The target was a DUF4160 domain-containing protein from Acidobacteriota, possibly one domain of it: MPTIWRSGGFRFVIWPDDHTPPHIHVVRGDRVVAVVNLAVDGHPISIRVNYGMKRQEMAFALAVVGENNDLFTREWVKIHGKW

The starting design was a 94-residue minibinder: SLEKFFLELLPDAIEFIKEVAKKAPGDESKILNKFIKKLEKIAKENANNLVKMAKEIYKEGKKFLKEYGKDFGDVAMMMRGVILLAKELIKANQ

Computed backbone of the complex, before any changes:
Amino acid sequence: MPTIWRSGGFRFVIWPDDHTPPHIHVVRGDRVVAVVNLAVDGHPISIRVNYGMKRQEMAFALAVVGENNDLFTREWVKIHGKW
Amino acid sequence: SLEKFFLELLPDAIEFIKEVAKKAPGDESKILNKFIKKLEKIAKENANNLVKMAKEIYKEGKKFLKEYGKDFGDVAMMMRGVILLAKELIKANQ
Repeated sequence: MPTIWRSGGFRFVIWPDDHTPPHIHVVRGDRVVAVVNLAVDGHPISIRVNYGMKRQEMAFALAVVGENNDLFTREWVKIHGKW
Repeated sequence: SLEKFFLELLPDAIEFIKEVAKKAPGDESKILNKFIKKLEKIAKENANNLVKMAKEIYKEGKKFLKEYGKDFGDVAMMMRGVILLAKELIKANQ
């Protein structure tokens, strides 16, 4: 599975058969626990869907995406060819 | 922006830690309340200097995590997020 990053017990994953806008699946174990939109075109990082992450976990996951937004965007483009 | 994100997260983190402190046993509550006071002081004293605020939050957050991170799992998780953003804000202004 193309895990792009691991931190805090979460995996940050880009699925190869997905569509724009650019986003990251946040996974714990074998469950997706959130979908996070990447910052592109002046839009900020945001939670698209939260599947039960606690407040502190959501804050952590958003911070990880923010820290790594450039890397995750490059990986998105590598996989999908565009954003 | 990174600045806006940090300025929204820090008050939310402080409120979260206050909620945990209210439910904690006395010794743990005292530790958390001391940390809350440090964070609030940094935010108040540096309201007009975001980079300095981020530097001080990073310093105190790292110190708390080193000393108490194993004892306060939920607070530790929140603070790991806060110091990641603080670090990025510091880096963006170098």

The site lay along the target helix carrying Arg55 through Glu67. The binder's first helix met Arg55, Gln56 and Leu62, while its fourth ran from Arg55 past Phe60 and Ala63 to Glu67. Every structure and binding effect described here was inferred by computation, and none was observed experimentally. Each design was made from the best one so far, called the template, and compared with it. Replacements always refer to the binder.

## Design 1: Phe5Leu and Ile36Val

Phe5, in the first helix, had rested against target Leu62, while Ile36, in the second, had no consistent target contact. Once both replacements were made, the predicted interaction was greatly strengthened, and this design became the template.

Leu5 only grazed target Ile45 and Leu62, and Val36 stayed clear. The binder shifted, however: its Leu2 reached target Pro44, Leu84 reached Gly66, and Arg80 formed a salt bridge with Glu67, although Asp74 lost its hydrogen bond to Gln56. Removing the bulky ring may have allowed this new seating, but neither replacement was tested alone.

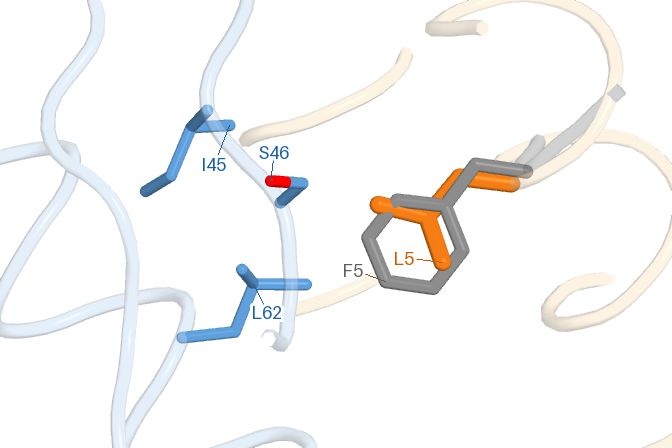
Phe5Leu near target Ile45, Ser46 and Leu62, with the old binder laid onto the new pose; in close-ups the old side chain is gray, the new one orange and target residues blue. Dashes in these pictures mark polar contacts in a single prediction; the discussion ignores those that don't recur across predictions.

## Design 2: Phe16Ile and Leu85Phe

Phe16 had lain against target Arg55 and Gln56, and Leu85, in the fourth helix, against Leu62. After these replacements, the predicted affinity was much lower.

No reliable binding arrangement emerged. Losing the flat ring at 16 or crowding position 85 could each have been responsible.

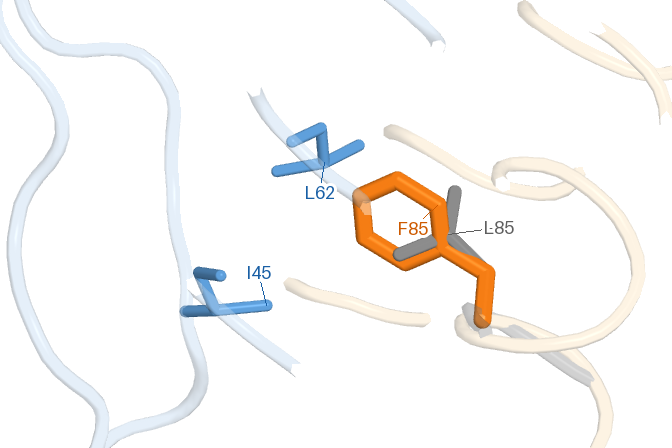
Leu85Phe near target Ile45 and Leu62, with the variant laid onto the template's pose.

## Design 3: Glu19Asp, Tyr58Arg and Arg80Ala

Glu19 had paired with target Arg55, and Tyr58, in the third helix, had no regular target partner. Arg80 had lain on target Phe60 and paired with Glu67. As I read the prediction, these replacements were a large loss for binding.

Asp19 kept its salt bridge, and Ala80 still touched Phe60 but could not pair with Glu67. The binder moved, giving up contacts with target Pro44, Ala63 and Gly66. Arg58 remained off the interface, though replacing an aromatic residue with a charged one might have disturbed the binder's own packing.

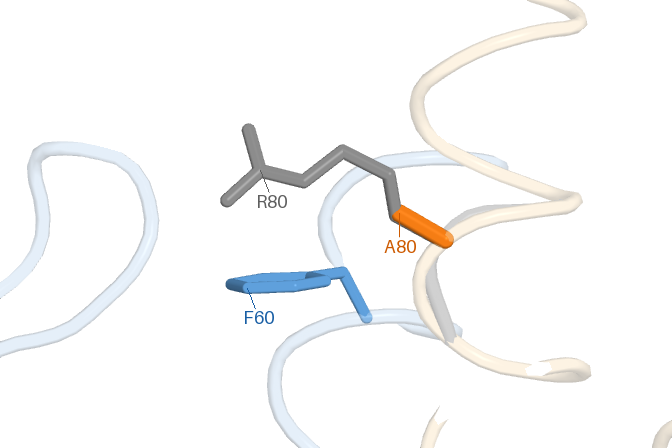
Arg80Ala beside target Phe60, with the old binder laid onto the new pose.

## Design 4: Gly73Ile, Met78Glu and Arg80Ala

Gly73 had no lasting target contact, Met78 had nestled against target Arg55 and Gln56, and Arg80 had engaged Phe60 and Glu67. The computed effect on binding, judged against the template, was a large reduction.

The complex could not be modelled with confidence. Burying a charge in place of methionine is one plausible cause, since charged groups are costly to strip of water; the added bulk at 73 is another.

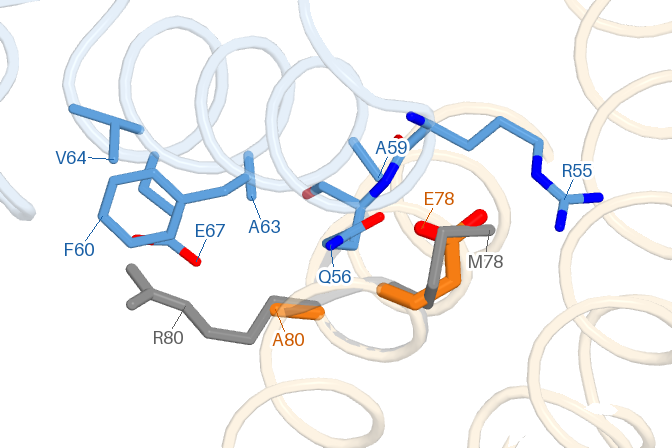
Met78Glu and Arg80Ala near target Arg55, Gln56, Phe60 and Glu67, with the variant laid onto the template's pose.

## Design 5: Val51Leu, Lys70Glu and Arg80Ala

Val51 and Lys70, in the third helix, had no steady hold on the target, whereas Arg80 had met its Phe60 and Glu67. Once these replacements were made, the modelled interaction was undermined.

Leu51 and Glu70 found no partners, and Ala80 retained only Phe60. The binder shifted, gaining target Phe10 and Ala59 but losing contacts with Pro44, Leu62 and Gly66. That exchange was apparently unfavorable, though no single replacement could be blamed.

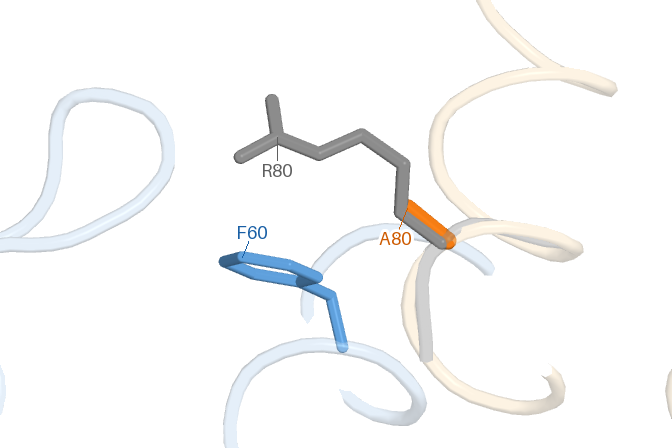
Arg80Ala next to target Phe60, with the old binder laid onto the new pose.

## Design 6: Phe16Tyr

The ring of Phe16 had covered target Arg55 and Gln56. After Phe16Tyr, the expected affinity was far lower.

Tyr16 kept both contacts and added a hydrogen bond to Gln56. Yet the binder moved, losing its contacts with target Pro44 and Gly66 and the salt bridge to Glu67. Accommodating the hydroxyl probably displaced it, so a new hydrogen bond came at a cost elsewhere.

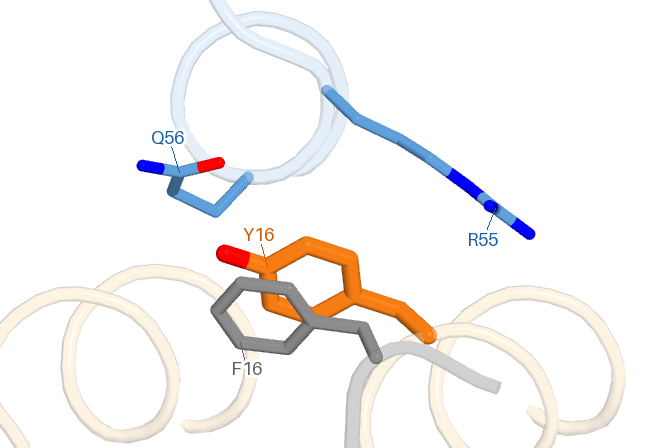
Phe16Tyr beside target Arg55 and Gln56.

## Design 7: Leu2Ala, Met78His and Leu84Trp

Leu2 had touched target Pro44, Met78 had touched Arg55 and Gln56, and Leu84 had touched Ala63 and Gly66. To my eye, the prediction made this combination a major loss for binding.

The binder had no dependable placement. Alanine shortened a nonpolar contact, histidine put a polar ring in place of a flexible chain, and tryptophan may have been too large; their effects could not be separated.

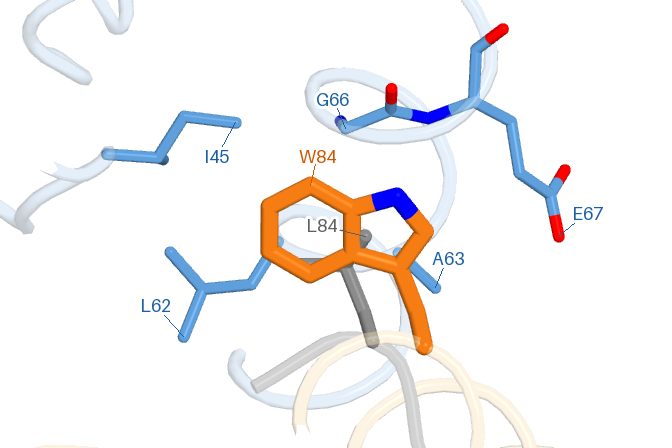
Leu84Trp near target Ile45, Leu62, Ala63, Gly66 and Glu67.

## Design 8: Leu84Phe

Leu84 had sat over target Ala63 and Gly66. The predicted effect of Leu84Phe on binding, relative to the template, was an improvement, and this design became the new template.

Phe84 kept both partners and also reached target Ile45. Elsewhere, Asp12 gained a backbone hydrogen bond with target Arg55, and Asp74 regained its hydrogen bond to Gln56. Alanine and glycine leave a shallow hollow on a helix surface, which the flat ring probably filled better than leucine had.

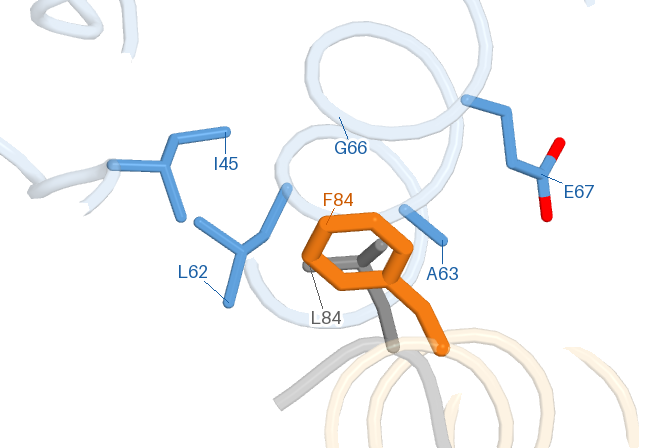
Leu84Phe near target Ile45, Leu62, Ala63, Gly66 and Glu67.

## Design 9: Phe16His and Arg80Lys

Phe16 had leaned on target Arg55 and Gln56, and Arg80 had spanned Phe60 and Glu67. Once both were replaced, the predicted interaction was weakened.

His16 made no sustained contact, and Lys80 merely brushed target Ala63. Binder Asp12 and Glu19 also lost their respective hydrogen bond and salt bridge with Arg55. The phenyl ring may have helped position that arginine for its neighbors, although Lys80 could also have contributed.

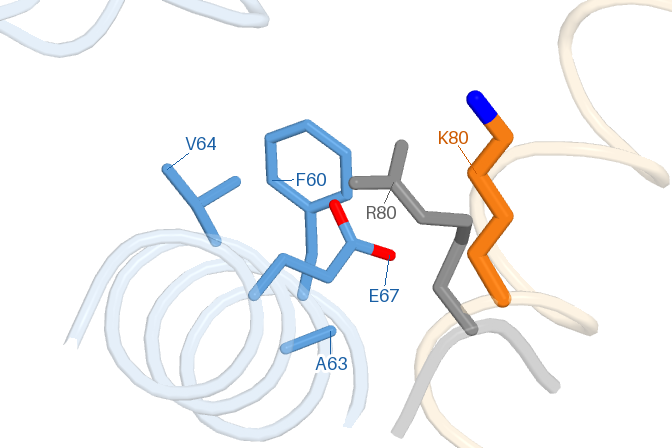
Arg80Lys near target Phe60, Ala63, Val64 and Glu67.

## Design 10: Arg80Ala

Arg80 had rested on target Phe60 while pairing with Glu67. After Arg80Ala alone, the computed affinity was about the same, and the template was kept.

Ala80 only skimmed target Phe60 and Ala63, but binder Lys87 took up a salt bridge with Glu67, perhaps compensating. This suggested that the accompanying replacements mattered in designs 3 to 5, though those had used an earlier template.

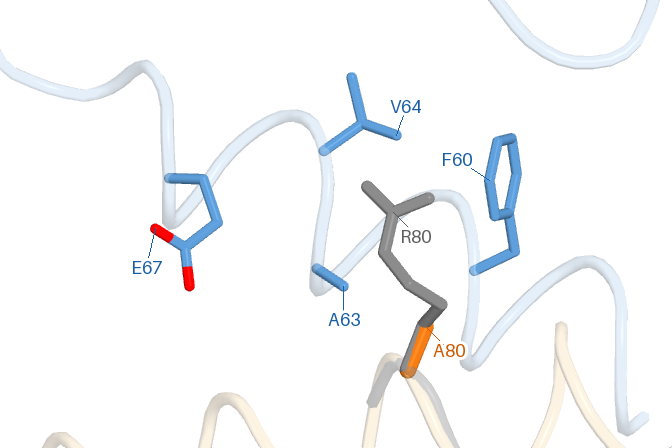
Arg80Ala near target Phe60, Ala63, Val64 and Glu67.

## Design 11: Phe16Ser, Glu19Asp and Phe84Ile

Phe16 had packed against target Arg55 and Gln56, Glu19 had paired with Arg55, and Phe84 had covered Ile45, Ala63 and Gly66. The way I see the model, these replacements were a heavy loss for binding.

Ser16 and Asp19 scarcely reached Arg55, and the hydrogen bonds from binder Asp12 and Asp74 disappeared. Ile84 touched target Ile45, Gly66 and Glu67, but no longer Ala63. Smaller side chains probably loosened both ends of the interface together.

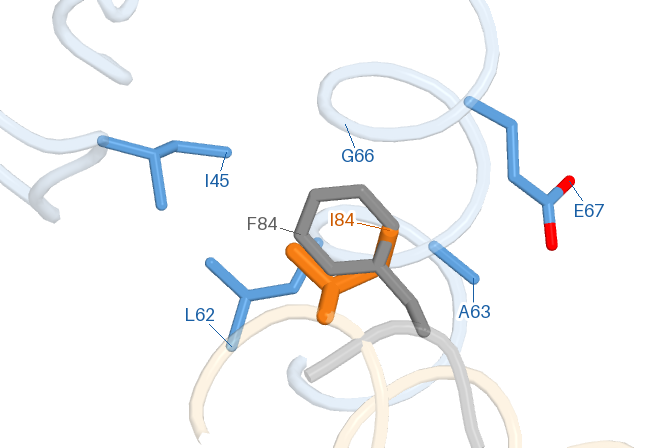
Phe84Ile near target Ile45, Leu62, Ala63, Gly66 and Glu67.

## Design 12: Leu5Gln, Pro25Ser and Leu89Ile

Leu5 had rested against target Ile45, while Pro25, in a loop, and Leu89, in the fourth helix, had no persistent target contact. The modelled effect on binding, judged against the template, was an improvement, and all three were carried forward.

Gln5 formed a hydrogen bond to the backbone of target Ile45, while Ser25 and Ile89 remained uninvolved. Loops often leave backbone groups available, which a slender side chain ending in an amide can satisfy. That bond was the likeliest explanation, though Gln5 was not tested alone.

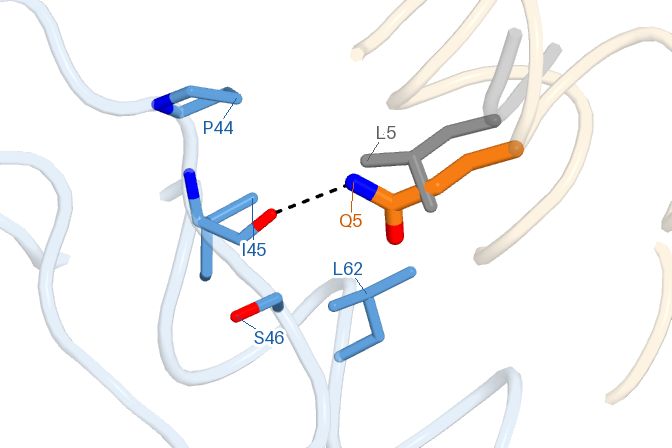
Leu5Gln near target Pro44, Ile45, Ser46 and Leu62.

## Design 13: Glu15Asp and Ile83Val

Glu15, in the first helix, had formed a salt bridge with target Arg55; Ile83, in the fourth, had no regular target partner. Once both replacements were made, the predicted interaction was essentially preserved, and the template stayed.

The shorter Asp15 hardly reached Arg55, and Val83 made no steady contact. With binder Asp12 and Glu19 also serving that arginine, this bridge was probably dispensable.

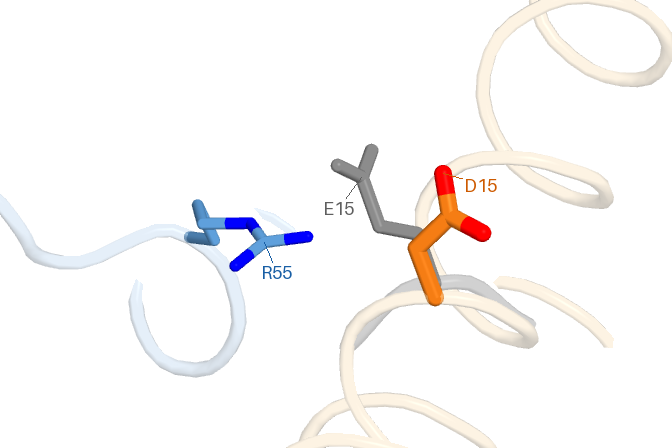
Glu15Asp beside target Arg55.

## Design 14: Gln5Trp and Met78Asp

Gln5 had bonded to the backbone of target Ile45, and Met78 had lain against Arg55 and Gln56. After these replacements, the expected affinity was much lower.

No trustworthy pose was found. Tryptophan may have crowded the target loop, while aspartate placed a short, charged group where methionine had packed. Either could have sufficed.

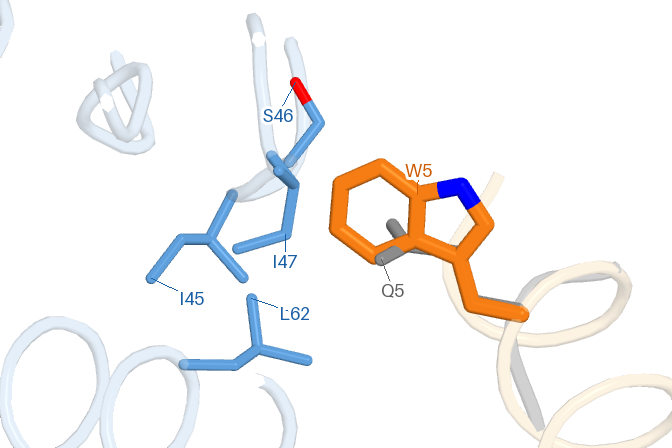
Gln5Trp near target Ile45, Ser46, Ile47 and Leu62, with the variant laid onto the template's pose.

## Design 15: Glu15Asp and Asp27Lys

Glu15 had paired with target Arg55, and Asp27, in the second helix, had no consistent target contact. On my reading of the prediction, this pair was a non-event for binding, and neither was kept.

Asp15 again only grazed Arg55, supporting the idea that its bridge was optional. Lys27 stayed off the interface, where reversing a charge apparently mattered little.

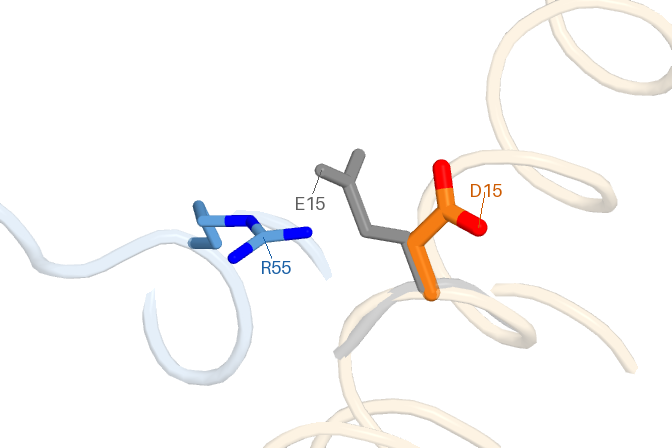
Glu15Asp next to target Arg55.

## Design 16: Ile17Val

Ile17, in the first helix, had no lasting contact with the target. The computed effect of Ile17Val, set against the template, was about neutral, and the template was retained.

Val17 likewise had no target partner, and the binder seemed to tolerate the lost methyl group.

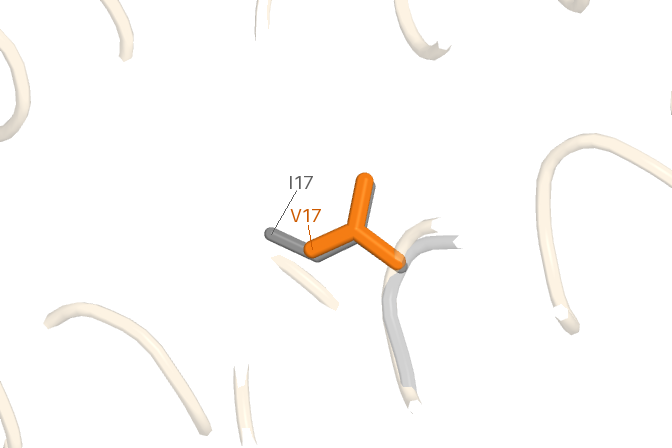
Ile17Val, with no target residue close enough to be drawn.

## The best design and what the target wanted

Design 12 was the best overall: SLEKQFLELLPDAIEFIKEVAKKASGDESKILNKFVKKLEKIAKENANNLVKMAKEIYKEGKKFLKEYGKDFGDVAMMMRGVIFLAKEIIKANQ

It differed from the start by Phe5Gln, Pro25Ser, Ile36Val, Leu84Phe and Leu89Ile. Its predicted binding was far better, and its interface was modelled with confidence.

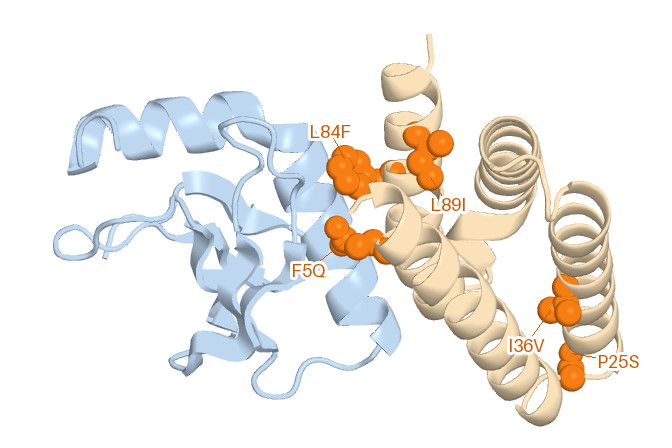
The whole final complex, with the target pale blue, the binder pale orange and side chains differing from the start as orange spheres.

The predictions favored a binder held at both ends of the target helix. At one end, binder Phe16 and Met78 packed against target Arg55 and Gln56, with Asp12, Glu15 and Glu19 pairing with the arginine and Asp74 bonding to the glutamine. Position 16 favored phenylalanine, and even tyrosine was costly. Position 78 appeared to want a flexible nonpolar chain, although charged and polar alternatives were only tried alongside other replacements.

At the other end, the predictions favored phenylalanine at 84, over target Ile45, Ala63 and Gly66, and glutamine at 5, within reach of the Ile45 backbone. Nonpolar binder residues completed the surface: Leu2 on target Pro44, Leu9 on Ala59, Met77 on Phe60 and Leu85 on Leu62. The salt bridges from positions 15 and 80 were individually expendable. The predictions argued against replacing Phe16 and, less conclusively, against polar groups at 78, large rings at 5 or 85, and tryptophan or isoleucine at 84.